# An antibody Fv against a Methylophaga DUF3240 protein

Our target was a DUF3240 domain-containing protein from unclassified Methylophaga: MNKCLLTIIAVPKIEDVLVDWLLNRPDITGFTSLSASGHGTGHEMSVSEQVTGRRKQIALWIELEQNLAEAVITGLEEDFQNTGIHYWLMPLLKSGSI

The starting heavy (HC) and light (LC) chains, each numbered sequentially: VH: EVQLVQSGAEVKKPGASVKVSCKASGYDFTFYSMYWVRQAPGQGLEWIGEIRPSNGETNFNEKFKSRATLTVDTSTSTAYLELSSLRSEDTAVYYCAREFGMKYWGQGTLVTVSS VL: DIQMTQSPSSLSASVGDRVTITCKASQNIRYKFAWFQQKPGKAPKGLIYSAILRASGVPSRFSGSGSGTDFTLTISSLQPEDFATYYCQQSESYPLTFGQGTKVEIK

Structure prediction before any mutation:
Amino acid sequence: MNKCLLTIIAVPKIEDVLVDWLLNRPDITGFTSLSASGHGTGHEMSVSEQVTGRRKQIALWIELEQNLAEAVITGLEEDFQNTGIHYWLMPLLKSGSI
Amino acid sequence: EVQLVQSGAEVKKPGASVKVSCKASGYDFTFYSMYWVRQAPGQGLEWIGEIRPSNGETNFNEKFKSRATLTVDTSTSTAYLELSSLRSEDTAVYYCAREFGMKYWGQGTLVTVSS
Amino acid sequence: DIQMTQSPSSLSASVGDRVTITCKASQNIRYKFAWFQQKPGKAPKGLIYSAILRASGVPSRFSGSGSGTDFTLTISSLQPEDFATYYCQQSESYPLTFGQGTKVEIK
Repeated sequence: MNKCLLTIIAVPKIEDVLVDWLLNRPDITGFTSLSASGHGTGHEMSVSEQVTGRRKQIALWIELEQNLAEAVITGLEEDFQNTGIHYWLMPLLKSGSI
Repeated sequence: EVQLVQSGAEVKKPGASVKVSCKASGYDFTFYSMYWVRQAPGQGLEWIGEIRPSNGETNFNEKFKSRATLTVDTSTSTAYLELSSLRSEDTAVYYCAREFGMKYWGQGTLVTVSS
Repeated sequence: DIQMTQSPSSLSASVGDRVTITCKASQNIRYKFAWFQQKPGKAPKGLIYSAILRASGVPSRFSGSGSGTDFTLTISSLQPEDFATYYCQQSESYPLTFGQGTKVEIK
């Protein structure tokens, strides 16, 4: 089974751009976005983030075939350079719809 | 690296047609629309239309819709603009530019229409 | 059609100056907005896309801000290579439209 979960972590200010970019791709049929809080050693933080110790982030969960996920990753690296995006790709043991 | 390389300059008479090519490299050609833009001498930029290589869908500025044809050849990663019924006011540099901010542009193709 | 109006149409500035160019859209275009630089005889070069994102290889002295209808390009310290014409553009609605351009000249 070649189904994978591509997870993309991004700052909120690029959420709309990233979402529209994904939805414009012919290989993306849908995904889920989540609000997230990042923890750890970050780069420059806003005043609010310095006070709370939490970095506001979004997470995108995209279920797709591995070859398509690799193409999306290549596109992210080309079009979203220096935006601070993190991603990882995990194999799925099973997925489906009821 | 992304490159858009266009065909060479053309000189045409009024009423003729011109076909400009734009060969793309350095990205997946089917994932982005190709835009066409022109610039008359000493003037600003004018959007002609776009084509999505994955499905052939087009959108046009109404000004050009009756005379412009956009096509792609995905096997060679090449987009084409054909403009028919040329007039002197069609004299311009014609550019291709890739979707997503138009951050990549071809070098331009000068089309001169003169009697 | 969405009209994009740049201000000023031209300006004269010295090396080291802070330069600000504005662009107004006739209706809300969200973030579907870009800035381009064009030097004489050359193709336009993308500077800022999605209103605020710098294109690869663009110096940090260029910044974009704004959303909705009012957008700004700022050059924090003008350099000799920055003398050019700058265009804004919207991609929210068809037809895609450009501003009339702002020519930045050496004083």

Every structure and binding outcome here was computed, and none was checked by experiment.

## The heavy-chain loops and their light-chain neighbours

Round 1 tried HC Arg98→Gln/Phe100→Trp/Lys103→Tyr with LC Ser56→Asp. HC Arg98 had formed salt bridges with target Glu78 and Asp79, and HC Lys103 with Asp79. HC Phe100 had nestled against target Val17, Trp21, Asp79 and Phe80, while LC Ser56 hydrogen-bonded to Gln81. Predicted affinity fell sharply. The antibody could not be placed reliably, perhaps because the target's acidic patch had lost its positive partners.

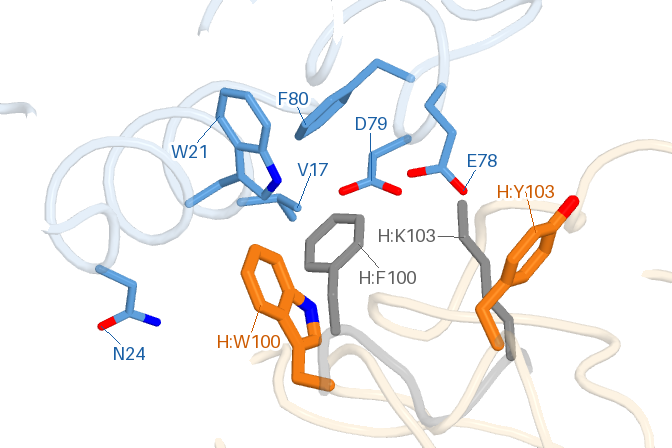
HC Phe100→Trp/Lys103→Tyr overlaid on the baseline pose near target Trp21 and Asp79, with old side chains gray, new ones orange and target residues blue. These views use one predicted model apiece and draw its polar contacts as dashes; a bond that most other predictions lack is treated as absent in the text.

Round 2 made HC Phe31→Tyr/Glu99→Asp. The phenylalanine, in CDR-H1, had rested against target Arg25, Pro26, Asp27 and Ala71, and the glutamate had grazed target Asn24. Predicted affinity was essentially unchanged, so the baseline stood. The tyrosine added a hydrogen bond to target Asp27, possibly offset by bonds lost to the target backbone elsewhere.

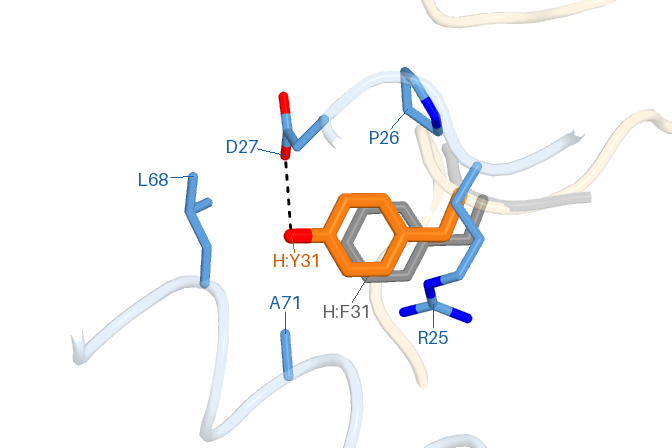
HC Phe31→Tyr beside target Arg25, Pro26 and Asp27.

Round 3 combined HC Lys103→Met with LC Lys32→Glu/Ser50→Ala/Leu53→Asp. The lysines had paired with target Asp79 and Asp20 respectively, the serine had touched Val17, and the leucine had brushed Ile14, Val17 and Thr83. This was expected to hurt badly. No trustworthy complex emerged, plausibly because new acids faced an already acidic surface.

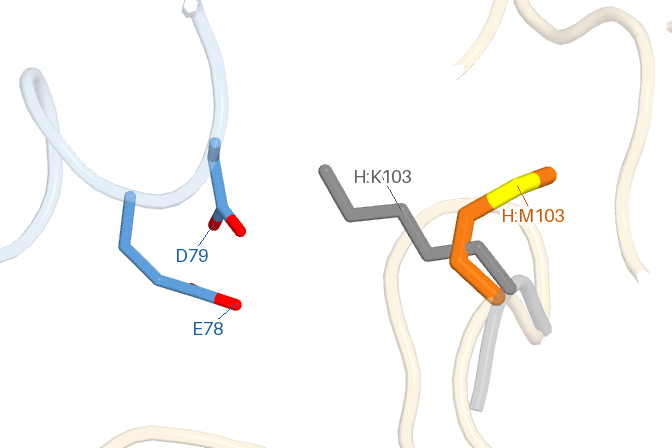
HC Lys103→Met overlaid on the baseline pose near target Glu78 and Asp79.

In round 4 came HC Glu99→Leu/Phe100→Tyr/Tyr104→Leu and LC Ser56→Gln. The old residues had met, in order, target Asn24 (faintly), the hydrophobic patch around Trp21, Glu78 and Gln81. The set was predicted to be severely damaging. Burying a hydroxyl in that patch may have been costly, but the modelled placement was too uncertain to tell.

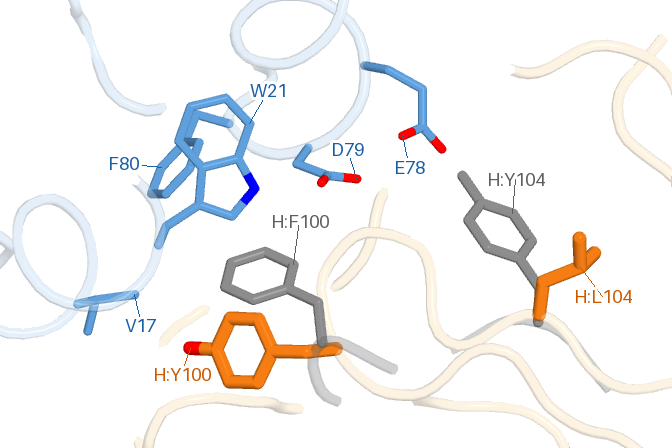
HC Phe100→Tyr/Tyr104→Leu overlaid on the baseline pose near target Trp21 and Glu78.

Round 5 introduced HC Tyr32→Lys/Arg98→Gly/Lys103→Arg/Tyr104→Lys, replacing residues that had all bonded to target Glu78 or Asp79. Predicted affinity was far lower, and the binding geometry was unresolved. Extra positive charge apparently could not substitute for well-placed side chains.

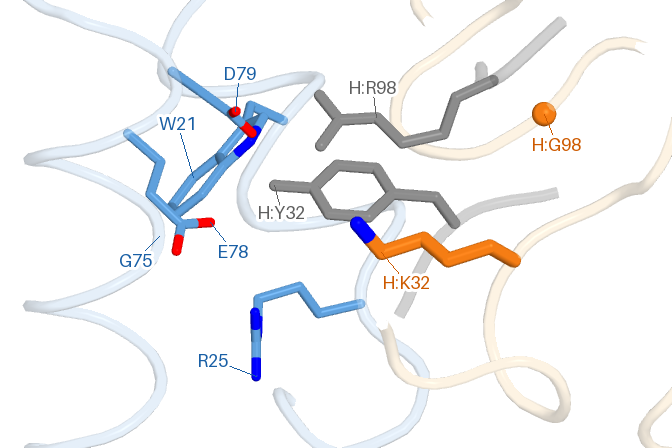
HC Tyr32→Lys/Arg98→Gly near target Glu78 and Asp79.

Round 6 tested HC Thr30→Val/Tyr32→Asn/Glu99→Arg/Phe100→Val. The threonine and glutamate had skimmed target Pro26 and Asn24, the tyrosine had bonded to Asp79, and the phenylalanine had covered the Trp21 patch. The mutations were predicted to weaken binding greatly. No dependable arrangement remained, perhaps because smaller side chains could not fill in for the rings.

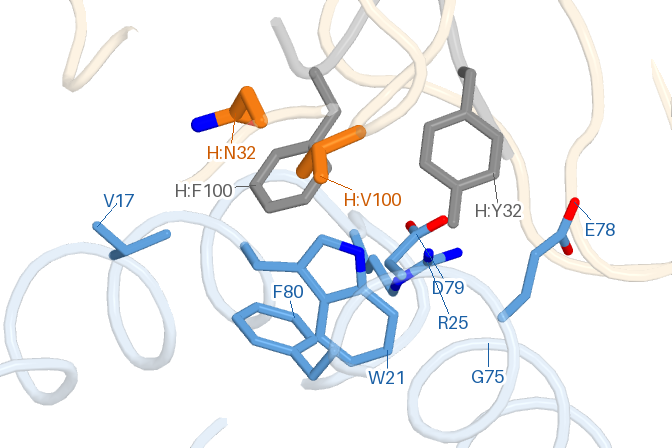
HC Tyr32→Asn/Phe100→Val near target Trp21, Asp79 and Phe80.

Round 7 joined HC Arg98→Tyr to LC Tyr31→Ser/Lys32→Asn/Ile52→Tyr. The arginine had bridged to target Glu78 and Asp79, while the light-chain residues had lined the target helix bearing Lys13, Asp16, Val17 and Asp20. Predicted affinity dropped steeply, leaving the orientation uncertain. Lost salt bridges were a plausible cause, though no mutation could be singled out.

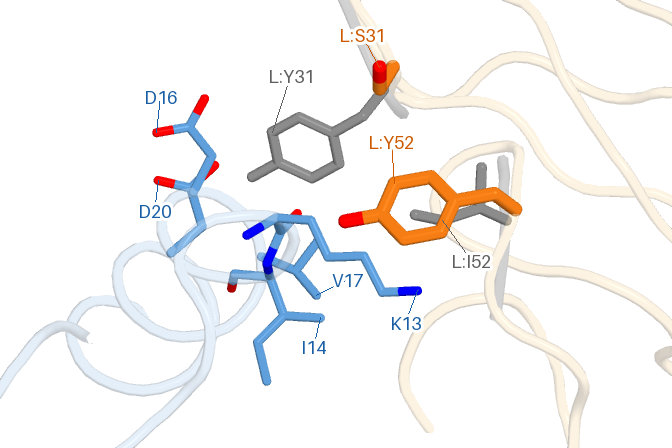
LC Tyr31→Ser/Ile52→Tyr overlaid on the baseline pose near target Lys13, Asp16 and Asp20.

## Around target Asp79

Round 8 made one framework mutation, LC Tyr49→Glu. The tyrosine had hydrogen-bonded to the backbone of target Asp79. Predicted affinity rose, and this became the baseline. The glutamate made no lasting contact, but HC Phe31 gained target Trp21 and a backbone hydrogen bond to Arg25, which HC Tyr32 now also touched. The interface may have resettled; local contacts did not explain the gain.

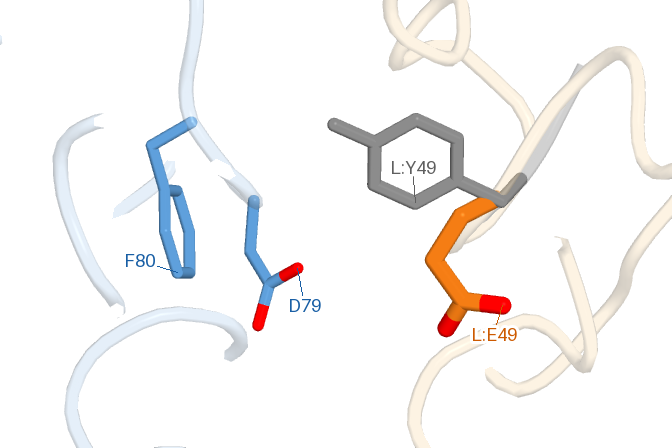
LC Tyr49→Glu near target Asp79 and Phe80.

Round 9 tried HC Tyr32→Arg, where the tyrosine had lain against target Arg25 and hydrogen-bonded to Asp79. This was predicted to weaken binding. The arginine formed salt bridges with target Glu78 and Asp79, but neighbouring HC Phe31 lost target Trp21 and Arg25. That loss probably outweighed the new charge pairs.

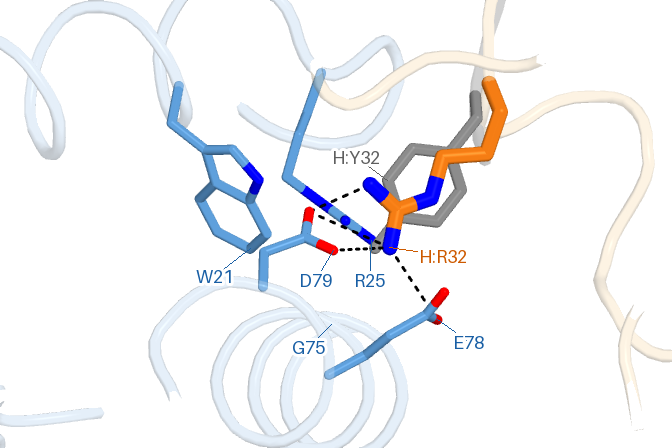
HC Tyr32→Arg among target Arg25, Glu78 and Asp79.

## The light chain and the target helix bearing Val17

Round 10 brought LC Tyr31→Phe/Leu53→Trp. The CDR-L1 tyrosine had touched target Val17 and hydrogen-bonded to Asp20 and the Asp16 backbone; the CDR-L2 leucine had touched Phe80. The pair was predicted to be advantageous and was carried forward. The phenylalanine lay along target Asp16, Val17 and Asp20, and the tryptophan spread over Ile14, Val17, Phe80 and Thr83. Broader nonpolar coverage likely helped, although the mutations were not tested separately.

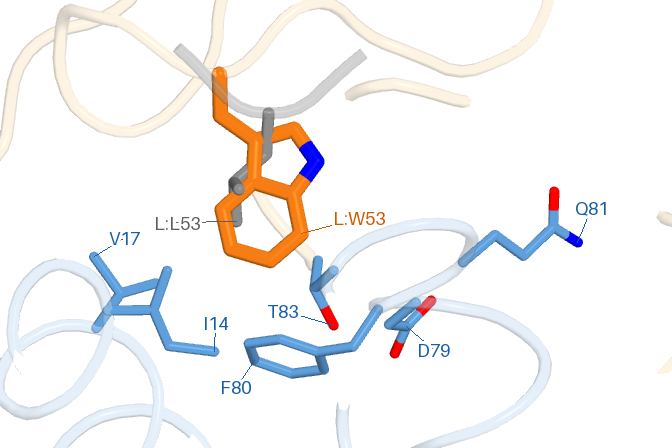
LC Leu53→Trp beside target Ile14, Val17, Phe80 and Thr83.

Round 11 tested LC Glu49→Tyr, replacing a residue with no stable target partner. The reversal was predicted to be tolerated without benefit, so the baseline kept glutamate. The tyrosine regained its bond to the target Asp79 backbone while HC Lys103 lost its salt bridge there, perhaps an even trade.

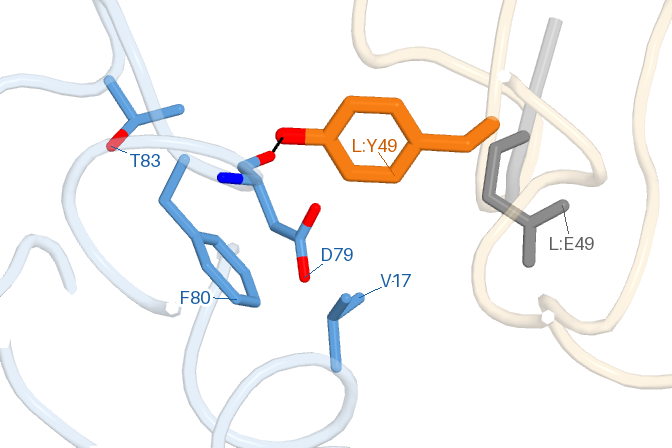
LC Glu49→Tyr near target Val17 and Asp79.

Round 12 made LC Lys32→Asn, at the CDR-L1 lysine paired with target Asp20. Predicted affinity fell drastically, and no reliable complex was found. A shorter, neutral amide cannot form that salt bridge, which suggested the pairing was central and may partly explain rounds 3 and 7.

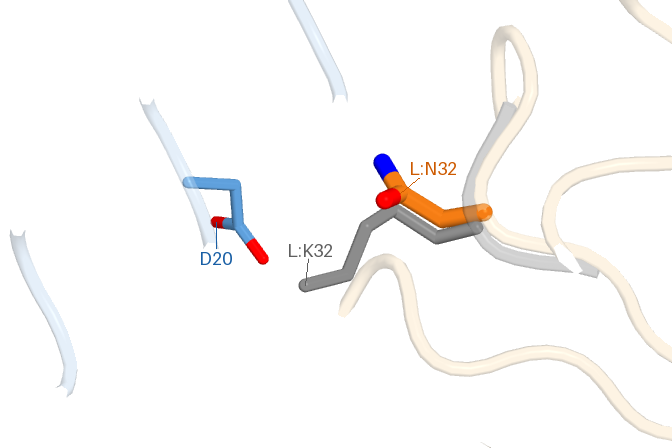
LC Lys32→Asn overlaid on the baseline pose beside target Asp20.

Round 13 combined HC Tyr104→Arg with LC Glu49→Tyr/Ala51→Ile/Ser56→Gly. The heavy-chain tyrosine had hydrogen-bonded to target Glu78, the serine had grazed Gln81, and the others had no persistent contacts. The set was predicted to strengthen binding and became the baseline. LC Tyr49 touched target Val17 and, like HC Lys103, bonded to the Asp79 backbone. HC Phe100 regained target Phe80, and LC Ile52 met Lys13. Since LC Tyr49 alone had been neutral, the other mutations probably contributed indirectly.

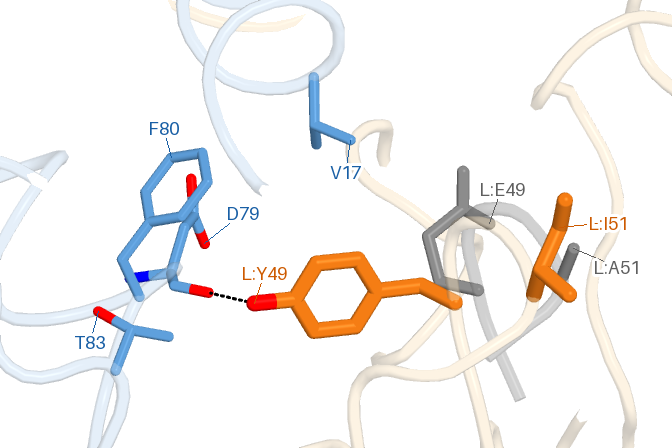
LC Glu49→Tyr/Ala51→Ile with target Val17, Asp79 and Phe80.

## The flanks at target Pro26 and Ile14

Round 14 tried HC Ser54→Tyr/Glu57→Asn in CDR-H2. The serine had touched target Pro26, while the glutamate had no regular partner. Predicted affinity held level, and the baseline stayed. The tyrosine kept that contact and hydrogen-bonded to target Asp27; as in round 2, such a bond seemed to add little.

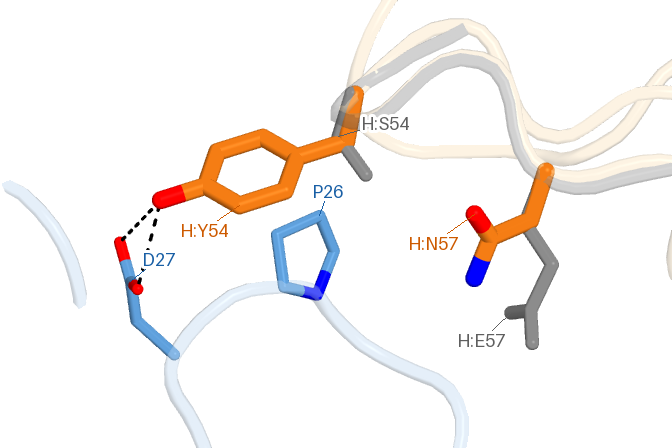
HC Ser54→Tyr/Glu57→Asn near target Pro26 and Asp27.

Round 15 paired HC Ser54→Tyr with LC Phe33→Leu/Trp53→Phe/Leu96→Phe. Only the serine, on target Pro26, and the tryptophan, now on Lys13, Ile14 and Thr83, had made consistent contacts. The combination was expected to hurt severely. The smaller ring at LC 53 lost target Thr83, and HC Phe31 lost target Trp21, Val72 and its bond to Arg25. Reduced coverage or altered packing within the antibody could have been responsible.

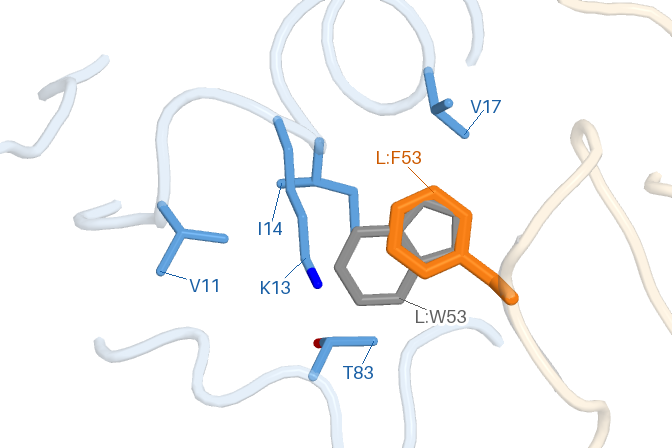
LC Trp53→Phe beside target Lys13, Ile14 and Thr83.

Round 16 introduced HC Thr30→Ile/Phe31→Gln/Tyr32→Asn and LC Tyr49→Leu. The threonine had brushed target Pro26, the phenylalanine had contacted Trp21, Arg25, Pro26, Ala71 and Val72, and both tyrosines had bonded to Asp79. Predicted affinity was much lower. The glutamine reached only target Arg25, Pro26 and Asp27, the other replacements made little or no contact, and HC Glu99 lost a salt bridge to Arg25. Removing the aromatic rings was the likely cost.

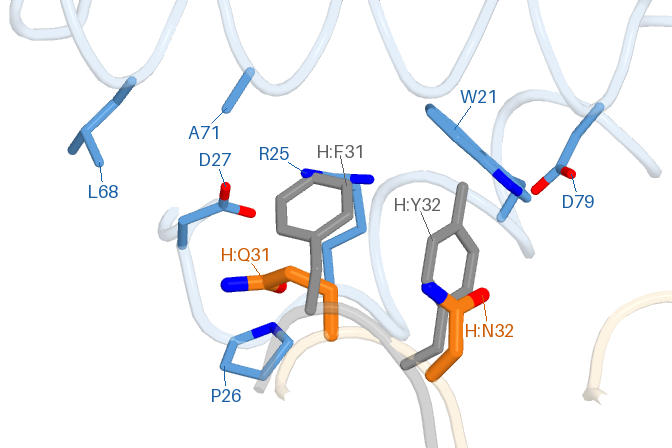
HC Phe31→Gln/Tyr32→Asn near target Trp21, Arg25 and Asp79.

Round 17 made LC Trp53→Arg, at the ring covering target Lys13, Ile14 and Thr83. This was predicted to be highly damaging, with no convincing placement left. Arginine probably suited that nonpolar surface poorly, and target Lys13 may have repelled it.

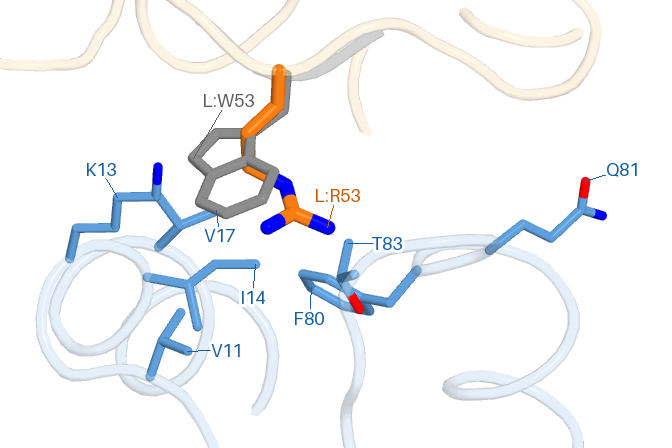
LC Trp53→Arg overlaid on the baseline pose near target Lys13, Ile14 and Thr83.

Round 18 tested HC Thr30→Ser/Tyr32→Arg/Ser54→Gly with LC Phe31→Thr. The old serine and, marginally, the threonine had touched target Pro26; the tyrosine had met Arg25 and Asp79, and the phenylalanine Asp16, Val17 and Asp20. Predicted affinity fell. Among the replacements, only the arginine held contacts, bridging to target Glu78 and Asp79. HC Phe31 lost target Trp21 and Arg25, suggesting the same poor exchange as in round 9.

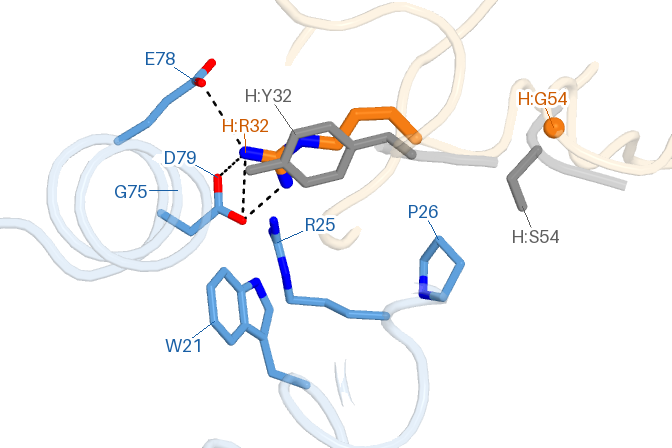
HC Tyr32→Arg/Ser54→Gly near target Pro26, Glu78 and Asp79.

## The whole interface

The best design came from round 13, with predicted affinity far above the start. It carried HC Tyr104→Arg and LC Tyr31→Phe/Ala51→Ile/Leu53→Trp/Ser56→Gly, with LC Tyr49 restored.

Its sequence was: VH: EVQLVQSGAEVKKPGASVKVSCKASGYDFTFYSMYWVRQAPGQGLEWIGEIRPSNGETNFNEKFKSRATLTVDTSTSTAYLELSSLRSEDTAVYYCAREFGMKRWGQGTLVTVSS VL: DIQMTQSPSSLSASVGDRVTITCKASQNIRFKFAWFQQKPGKAPKGLIYSIIWRAGGVPSRFSGSGSGTDFTLTISSLQPEDFATYYCQQSESYPLTFGQGTKVEIK

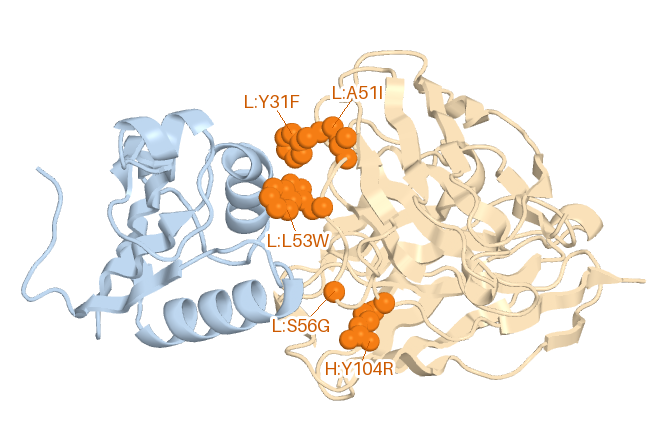
The final complex, with the target pale blue, the binder pale orange and side chains differing from the start as orange spheres.

So what did this target want? The predictions favored aromatic rings on its nonpolar patches: HC Phe31 between target Trp21, Pro26 and Val72, HC Phe100 over Val17, Trp21 and Phe80, LC Phe31 along the Val17 helix, and LC Trp53 across Ile14 and Thr83. Much of that evidence came from grouped mutations.

They also favored well-placed polar partners, most clearly LC Lys32 for target Asp20 and HC Tyr32 for Asp79. In the final model, HC Arg98 and Lys103 also engaged target Asp79, and HC Glu99 paired with Arg25. There was some freedom: LC 49 accepted tyrosine or glutamate, and HC 31 and 54 each tolerated tyrosine in one combination.

The predictions argued against removing the charge at LC 32, adding charge at LC 53, or swapping the central rings for small side chains. Even beside the target's acidic patch, they favored preserving CDR-H1 packing over gaining salt bridges through arginine at HC 32.